The target was the Myb-like domain of Myb/SANT-like DNA-binding domain-containing protein 2 from Gallus gallus.

Target sequence: SWTPAETNALIAVWGNERLVEARYQQLEGAGTVFGSKAPGPAMYERVSRALAELGYERTPSQCRERIKTLR

Starting nanobody (VHH), numbered sequentially along the chain: EVQLVESGGGLVQPGRSLTLSCAASGFSVDDYMMGWYRQAPGKQRELVAAIISESSVYADSVKGRFTISRDNAKNSIYLQMNSLRPEDTALYYCAKFSGLSGAYSSGGPRGYWGQGTQVTVSS

The two are predicted to dock like this:
């Protein structure tokens, strides 16, 4: 199960990834550079990779499901 | 090119405080997730604290006693360790993690850490 430390790391990483995603959407709406560059893999894949860097082994699906339960 | 230099470790008595410093070069500390790991002999490396954008996260064993902070002007991060216990004895490493600006690596971890600074808590 998720420890408090793992849960807090998830929330911090997920919050940052949501901010990045929202900023990308805003730039798209403002007619930004034709670069075809979008943020990388799906948000939960990025969340999972960030947790792995912090030492937490959680799949994108586990991250998604945990966020759902924290609502 | 990327360097992380930890300092501030030492031998201290239980209940005392110690501040670790990590001076970074080759990148800006406010562009990345940054943190501290520790590893005691015969044990697995564990995350102690990380600073993620404006948020800080802590291992359960240190929450309320340790504080991570960042000083962008000195391009450094710090770990304030209060109420030290013998079980905090370990080699402490500063670490650089993924970037915060929407950049990411598709190929794997891009962490980096230094040689570490020893903290020994003993009477």
């Amino acid at each position: 199960s998720w420890t408090p430390a793992e849960t807090n790391a998830l929330i911090a990483v997920w919050g940052n990834e949501r901010l990045v995603e929202a900023r990308y959407q805003q730039l798209e709406g403002a007619g930004t550079v034709f670069g075809s560059k979008a943020p990388g893999p799906a948000m939960y894949e990025r969340v999972s990779r960030a947790l792995a860097e912090l030492g937490y082994e959680r799949t994108p699906s586990q991250c998604r499901e945990r966020i759902k339960t924290l609502r | 090119e990327v360097q992380l230099v930890e300092s501030g470790g030492g031998l201290v008595q239980p209940g005392r405080s110690l501040t670790l410093s990590c001076a970074a070069s080759g990148f800006s500390v406010d562009d990345y997730m940054m943190g501290w790991y520790r590893q005691a002999p015969g044990k697995q490396r564990e995350l102690v604290a990380a600073i993620i954008s404006e948020s800080s996260v802590y291992a359960d064993s240190v929450k309320g006693r340790f504080t991570i902070s960042r000083d962008n002007a000195k391009n450094s991060i710090y770990l304030q360790m209060n109420s030290l216990r013998p079980e905090d004895t370990a080699l402490y490493y500063c670490a650089k993690f993924s970037g915060l600006s929407g950049a990411y690596s598709s190929g794997g971890p891009r962490g980096y850490w230094g040689q570490g600074t020893q903290v020994t808590v003993s009477s």

All structures and binding changes described here were computed, and none was measured.

The first candidate carried S53T in CDR2, where the binder's serine had only grazed target N16. It was predicted to be neither a stronger nor a weaker binder than the starting design, which remained the parent sequence. Threonine rested against N16, but binder I52 lost target V13, and binder D60 lost its contact with P4 and its hydrogen bond to the A5 backbone. The gain and losses may have cancelled.

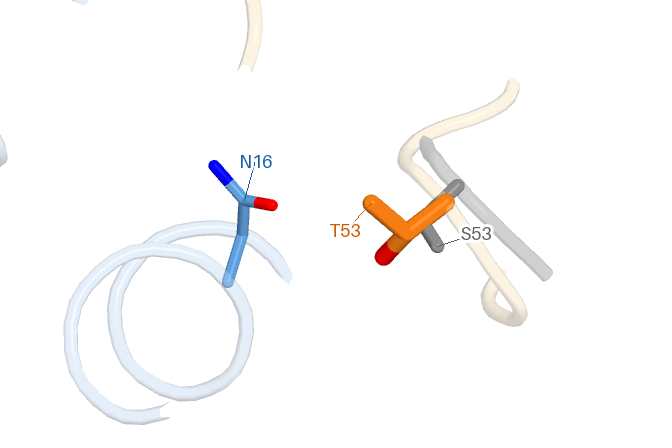
S53T beside target N16, with the old side chain in gray, the new one in orange and the target in blue. Only one of the repeated predictions is pictured each time, with dashes for its possible hydrogen bonds; the text follows the consensus of the predictions, so the two can differ.

Next came M33V in CDR1, shortening a methionine that lay against target A50 and L54. The prediction was little change in binding, and the edit was not kept. The nanobody adopted a different pose, with valine against target G15, so the tie did not show that valine could fill methionine's role.

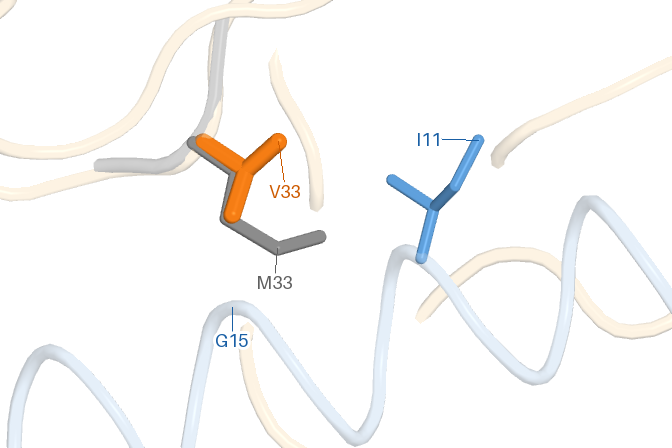
M33V with target I11 and G15, the old binder superimposed on the new pose.

G102L replaced a CDR3 glycine that had no lasting contact with the target. Versus the parent sequence, it was predicted to bind worse. No reliable pose emerged, so contacts could not explain the loss.

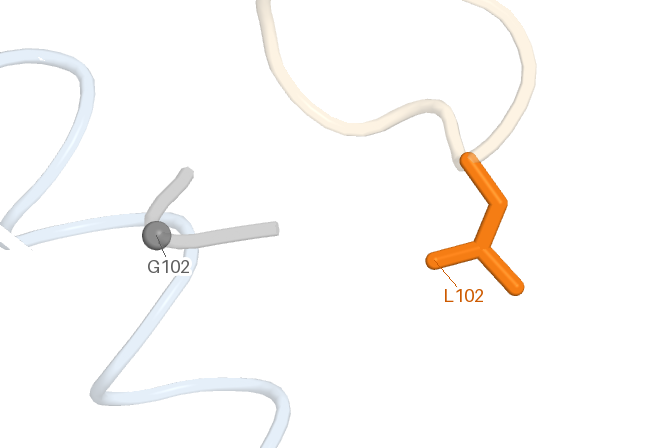
G102L, with the old binder superimposed on the new pose and no target residue near enough to draw.

The S53G/L100N/S101V/G102R candidate was also built from the starting design. There, binder S53 brushed target N16 and L100 brushed N16 and V20, while S101 and G102 had no steady partners. The candidate was predicted to be by far the stronger binder and became the parent sequence.

Binder V101 now lay against target N16 and hydrogen-bonded to it through its own backbone, while G53 and N100 only grazed it. Binder R102 sat near the like-charged target R23. Elsewhere in CDR3, the G99 backbone gained a hydrogen bond to target E53, and Y104 reached target V20 and Y24. The loop seemed better seated as a whole, though this comparison could not credit any single edit.

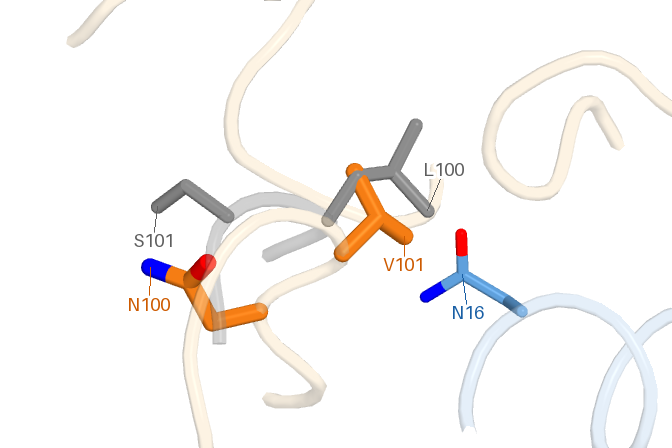
S101V and L100N with target N16.

G99S added a side chain where the binder had bonded to target E53 through its backbone alone. The prediction was enhanced binding, and the edit was carried forward. Serine kept the backbone bond and added another hydrogen bond to E53. A small hydroxyl donor suits a carboxylate, which probably explained the gain.

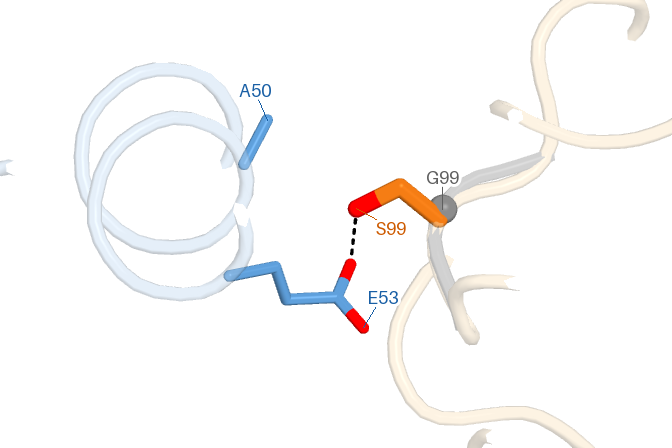
G99S with target A50 and E53.

R102G removed the binder arginine, which at this stage made a backbone hydrogen bond to target R23 while holding its positive charge nearby. Versus the parent sequence, the candidate was predicted to bind far worse. The glycine backbone bonded to target N16 instead. Binder N100 also gained a backbone bond to N16 as V101 lost its own, and Y104 exchanged target R46 for S36. Arginine may therefore have held the loop in a useful shape that flexible glycine could not, outweighing any repulsion.

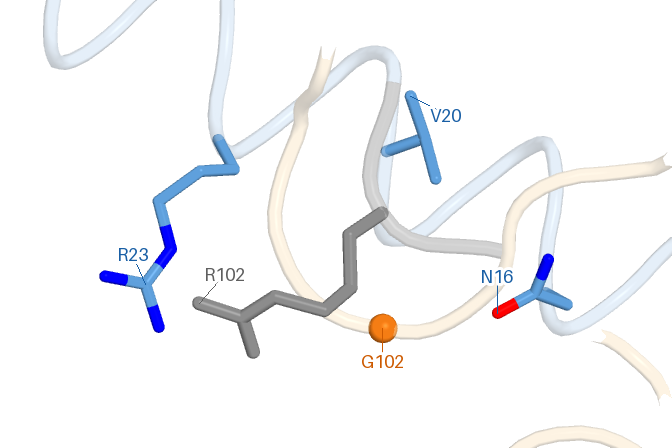
R102G with target N16, V20 and R23.

Y104S trimmed a CDR3 tyrosine that lay against target V20, E21, Y24 and R46 and hydrogen-bonded to E21. The candidate was predicted to be neither stronger nor weaker, so tyrosine stayed. Serine only skimmed target E17, V20, E21 and R46, and binder V101 lost its packing against N16. However, binder S106 bonded to target R49, V57 met A9, D60 met P4, and R102 no longer held its charge near R23. These adjustments may have offset the missing ring.

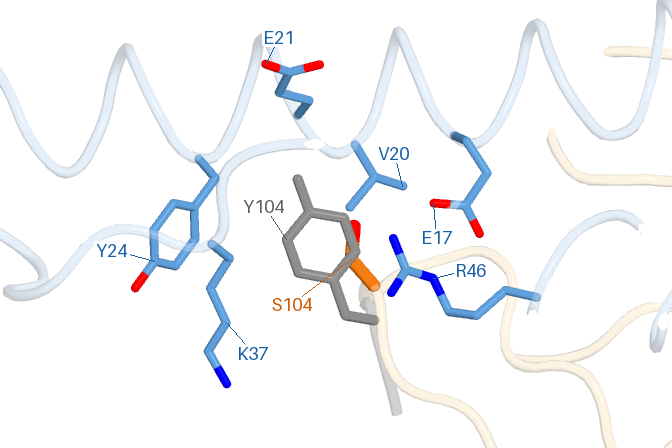
Y104S with target E17, V20, E21, Y24, K37 and R46.

M33V/R102E/A103Y/Y104V altered both CDR1 and CDR3. Binder M33 had touched target A50 and L54, R102 had bonded to R23, A103 had grazed V20 and Y24, and Y104 had covered V20, E21, Y24 and R46. The prediction was reduced binding. The pose changed, placing binder V33 on target G15, E102 on L54 and V104 on N8 and A9, with Y103 lacking a steady partner. This arrangement apparently made a poorer interface, although no one edit could be blamed.

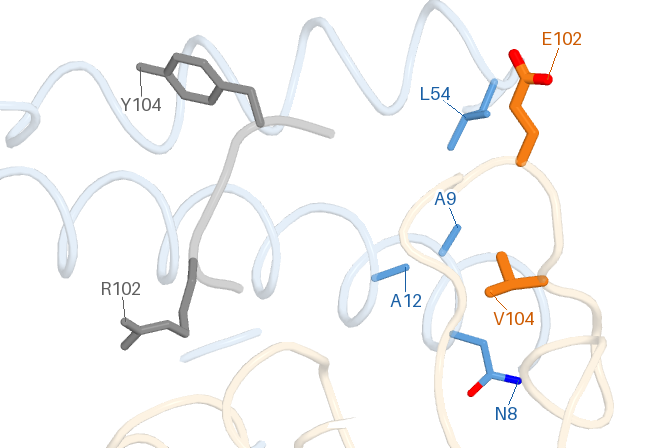
Y104V and R102E with target N8, A9, A12 and L54, the old binder superimposed on the new pose.

F97R/S99D/R102E/Y104F changed binder F97, which rested on target E53 and L54, and S99, which bonded to E53. It also replaced R102 beside target R23 and Y104 on the patch around V20. Versus the parent sequence, it was predicted to bind far worse, and its placement was too uncertain to assign contacts. Aspartate near E53 might have caused repulsion, but the edits could not be separated.

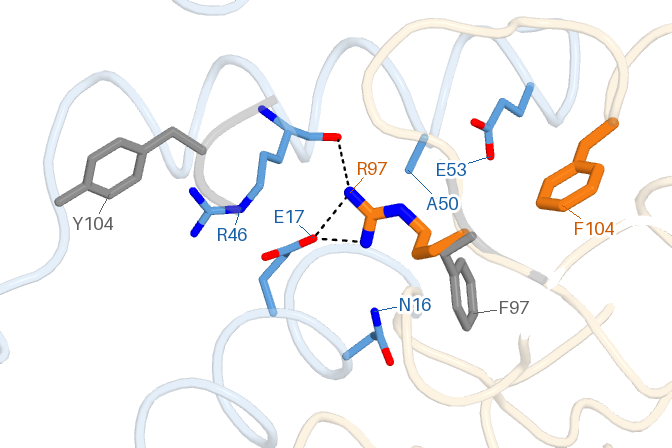
Y104F and F97R with target N16, E17, R46, A50 and E53, the old binder superimposed on the new pose.

The F97Y/V101S/R102G/Y104S candidate came from the same parent sequence, in which binder F97 met target E53 and L54, V101 met N16, R102 met R23 and Y104 covered the V20 patch. It was predicted to be much the weaker binder, with no dependable pose. R102G had caused a large predicted loss alone and might have been sufficient here.

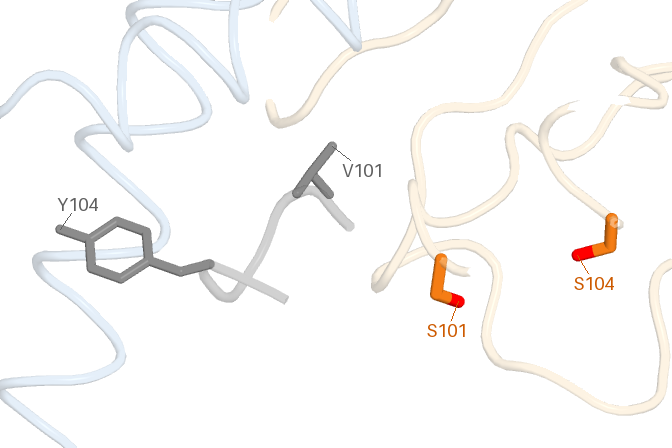
Y104S and V101S, with the old binder superimposed on the new pose and no target residue near enough to draw.

R102D reversed the charge of the binder residue whose backbone bonded to target R23. The prediction was greatly reduced binding. No salt bridge to R23 appeared: the pose changed, and aspartate found no stable partner. Like the glycine result, this suggested that position 102 mattered through loop placement more than simple charge pairing.

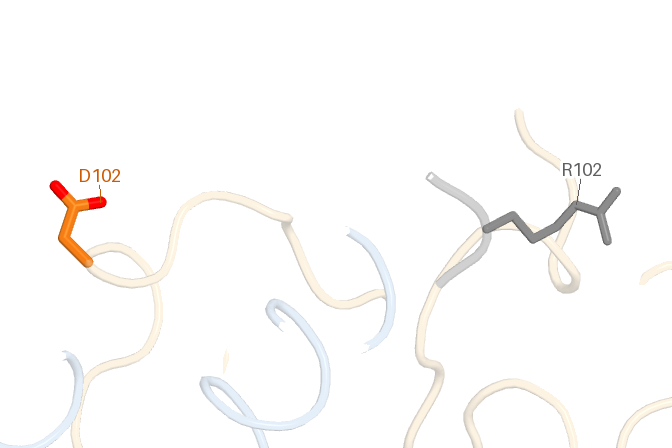
R102D, with the old binder superimposed on the new pose and no target residue near enough to draw.

F97H put a smaller, more polar ring in place of the CDR3 phenylalanine lying on target E53 and L54. Versus the parent sequence, it was predicted to bind better, and it was kept. Histidine touched the same residues, while binder M33 gained contact with target E53, L47 with Y56 and V57 with A9. The compact ring may have suited the acidic neighbor and let the surrounding surface settle closer.

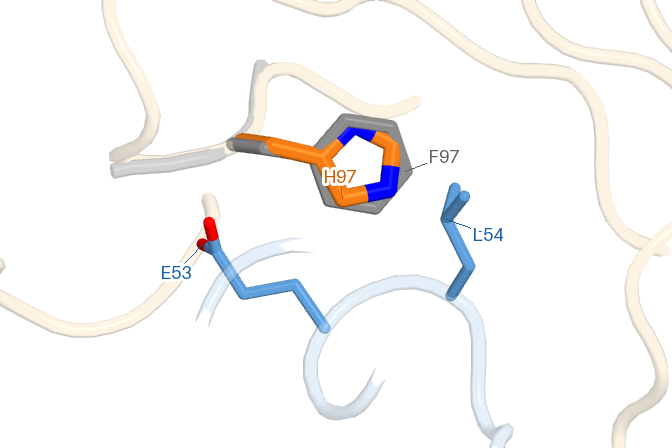
F97H with target E53 and L54.

A50L/I52V/S99H/G107E was built on this new parent sequence. Binder A50 had brushed target L54, I52 had rested on A12 and V13, S99 had bonded to E53, and G107 had grazed R49. The candidate was predicted to be neither stronger nor weaker and was set aside.

Binder L50 pressed against target L54, V52 added N16 to the isoleucine's contacts, and E107 had no steady partner. H99 kept the backbone bond to E53, lay against target E17 and A50, and bonded to E17. Binder H97 also gained a hydrogen bond to E53. In exchange, M33 lost E53, framework Y37 lost its bond to the E53 backbone, and L47 lost L54. The new contacts seemed merely to replace old ones.

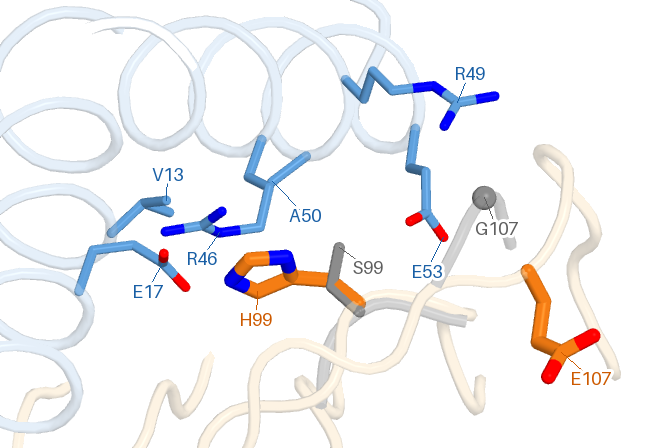
S99H and G107E with target V13, E17, R46, R49, A50 and E53.

D30S/E54L/S55A/A103Y replaced binder D30 and E54, neither in steady contact, along with S55 on target A12 and A103 at the edge of V20 and Y24. The prediction was essentially unchanged binding, and the parent sequence stood. Binder S30 stayed free, L54 grazed target L19, A55 retained A12, and Y103 lay against Y24. Binder Y104 traded packing on target E21 for hydrogen bonds to E21 and the K37 backbone, while H97 lost target L54. Again, the changes may have balanced.

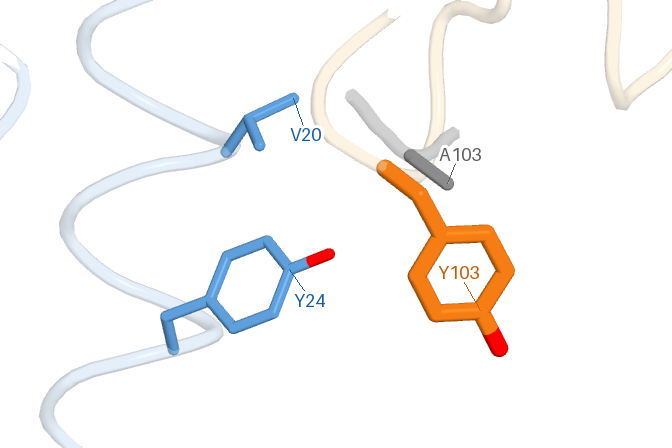
A103Y with target V20 and Y24.

M33L/H97F/V101S/Y104S edited positions across the interface. Binder M33 had touched target A50, E53 and L54, H97 had touched E53 and L54, and V101 had held N16. Y104 had spanned target V20, E21, Y24, A38, P39 and R46. Versus the parent sequence, the candidate was predicted to bind far worse, and it could not be placed reliably. Undoing F97H probably contributed, and Y104S may have been harder to tolerate once other contacts were disturbed.

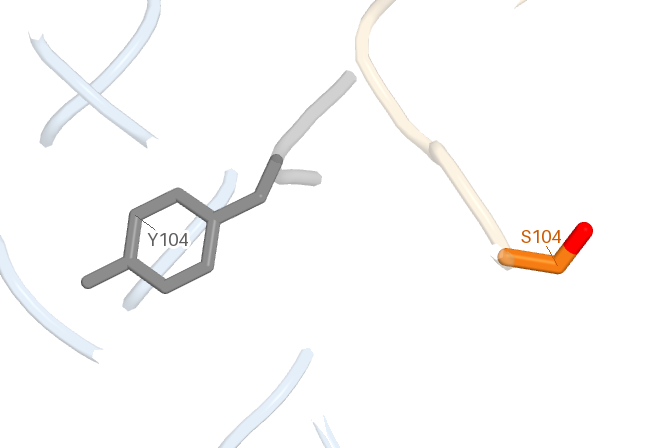
Y104S, with the old binder superimposed on the new pose and no target residue near enough to draw.

The best design overall carried S53G/F97H/G99S/L100N/S101V/G102R. It was predicted to bind far better than the start, and its interface was modelled with confidence.

Final sequence: EVQLVESGGGLVQPGRSLTLSCAASGFSVDDYMMGWYRQAPGKQRELVAAIIGESSVYADSVKGRFTISRDNAKNSIYLQMNSLRPEDTALYYCAKHSSNVRAYSSGGPRGYWGQGTQVTVSS

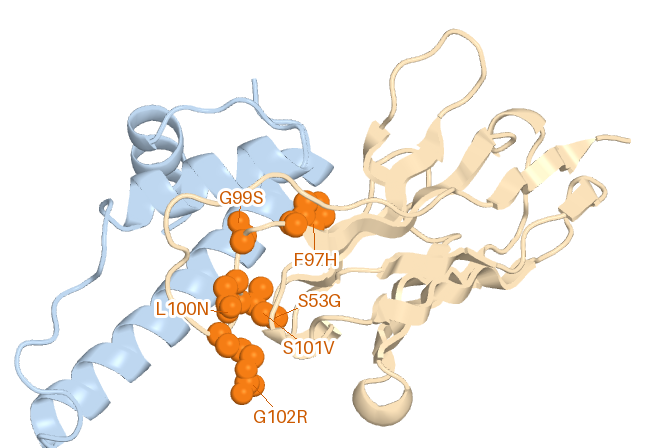
The whole final complex, with the target in pale blue, the binder in pale orange and side chains that differ from the start as orange spheres.

For this target, the predictions favored surrounding E53 with polar groups and covering nearby L54 with hydrophobic ones. On the binder, that meant histidine at 97, serine at 99 and hydrogen bonds from Y37 and the S98 backbone, with M33 and L47 against L54. Binder I52, S55, V57 and D60 lined the target from P4 to V13. Farther along CDR3, the favored loop had valine at 101 against target N16, although that residue was never tested alone, and arginine at 102 bonding through its backbone to R23. Tyrosine at 104 covered a broad patch, yet serine was tolerated as a lone edit.

The predictions argued most clearly against replacing binder R102 with glycine or aspartate, however unfavorable its charge looked beside target R23. They also disfavored the combinations that changed Y104 together with other contacting residues, all of which shifted the pose or left it uncertain.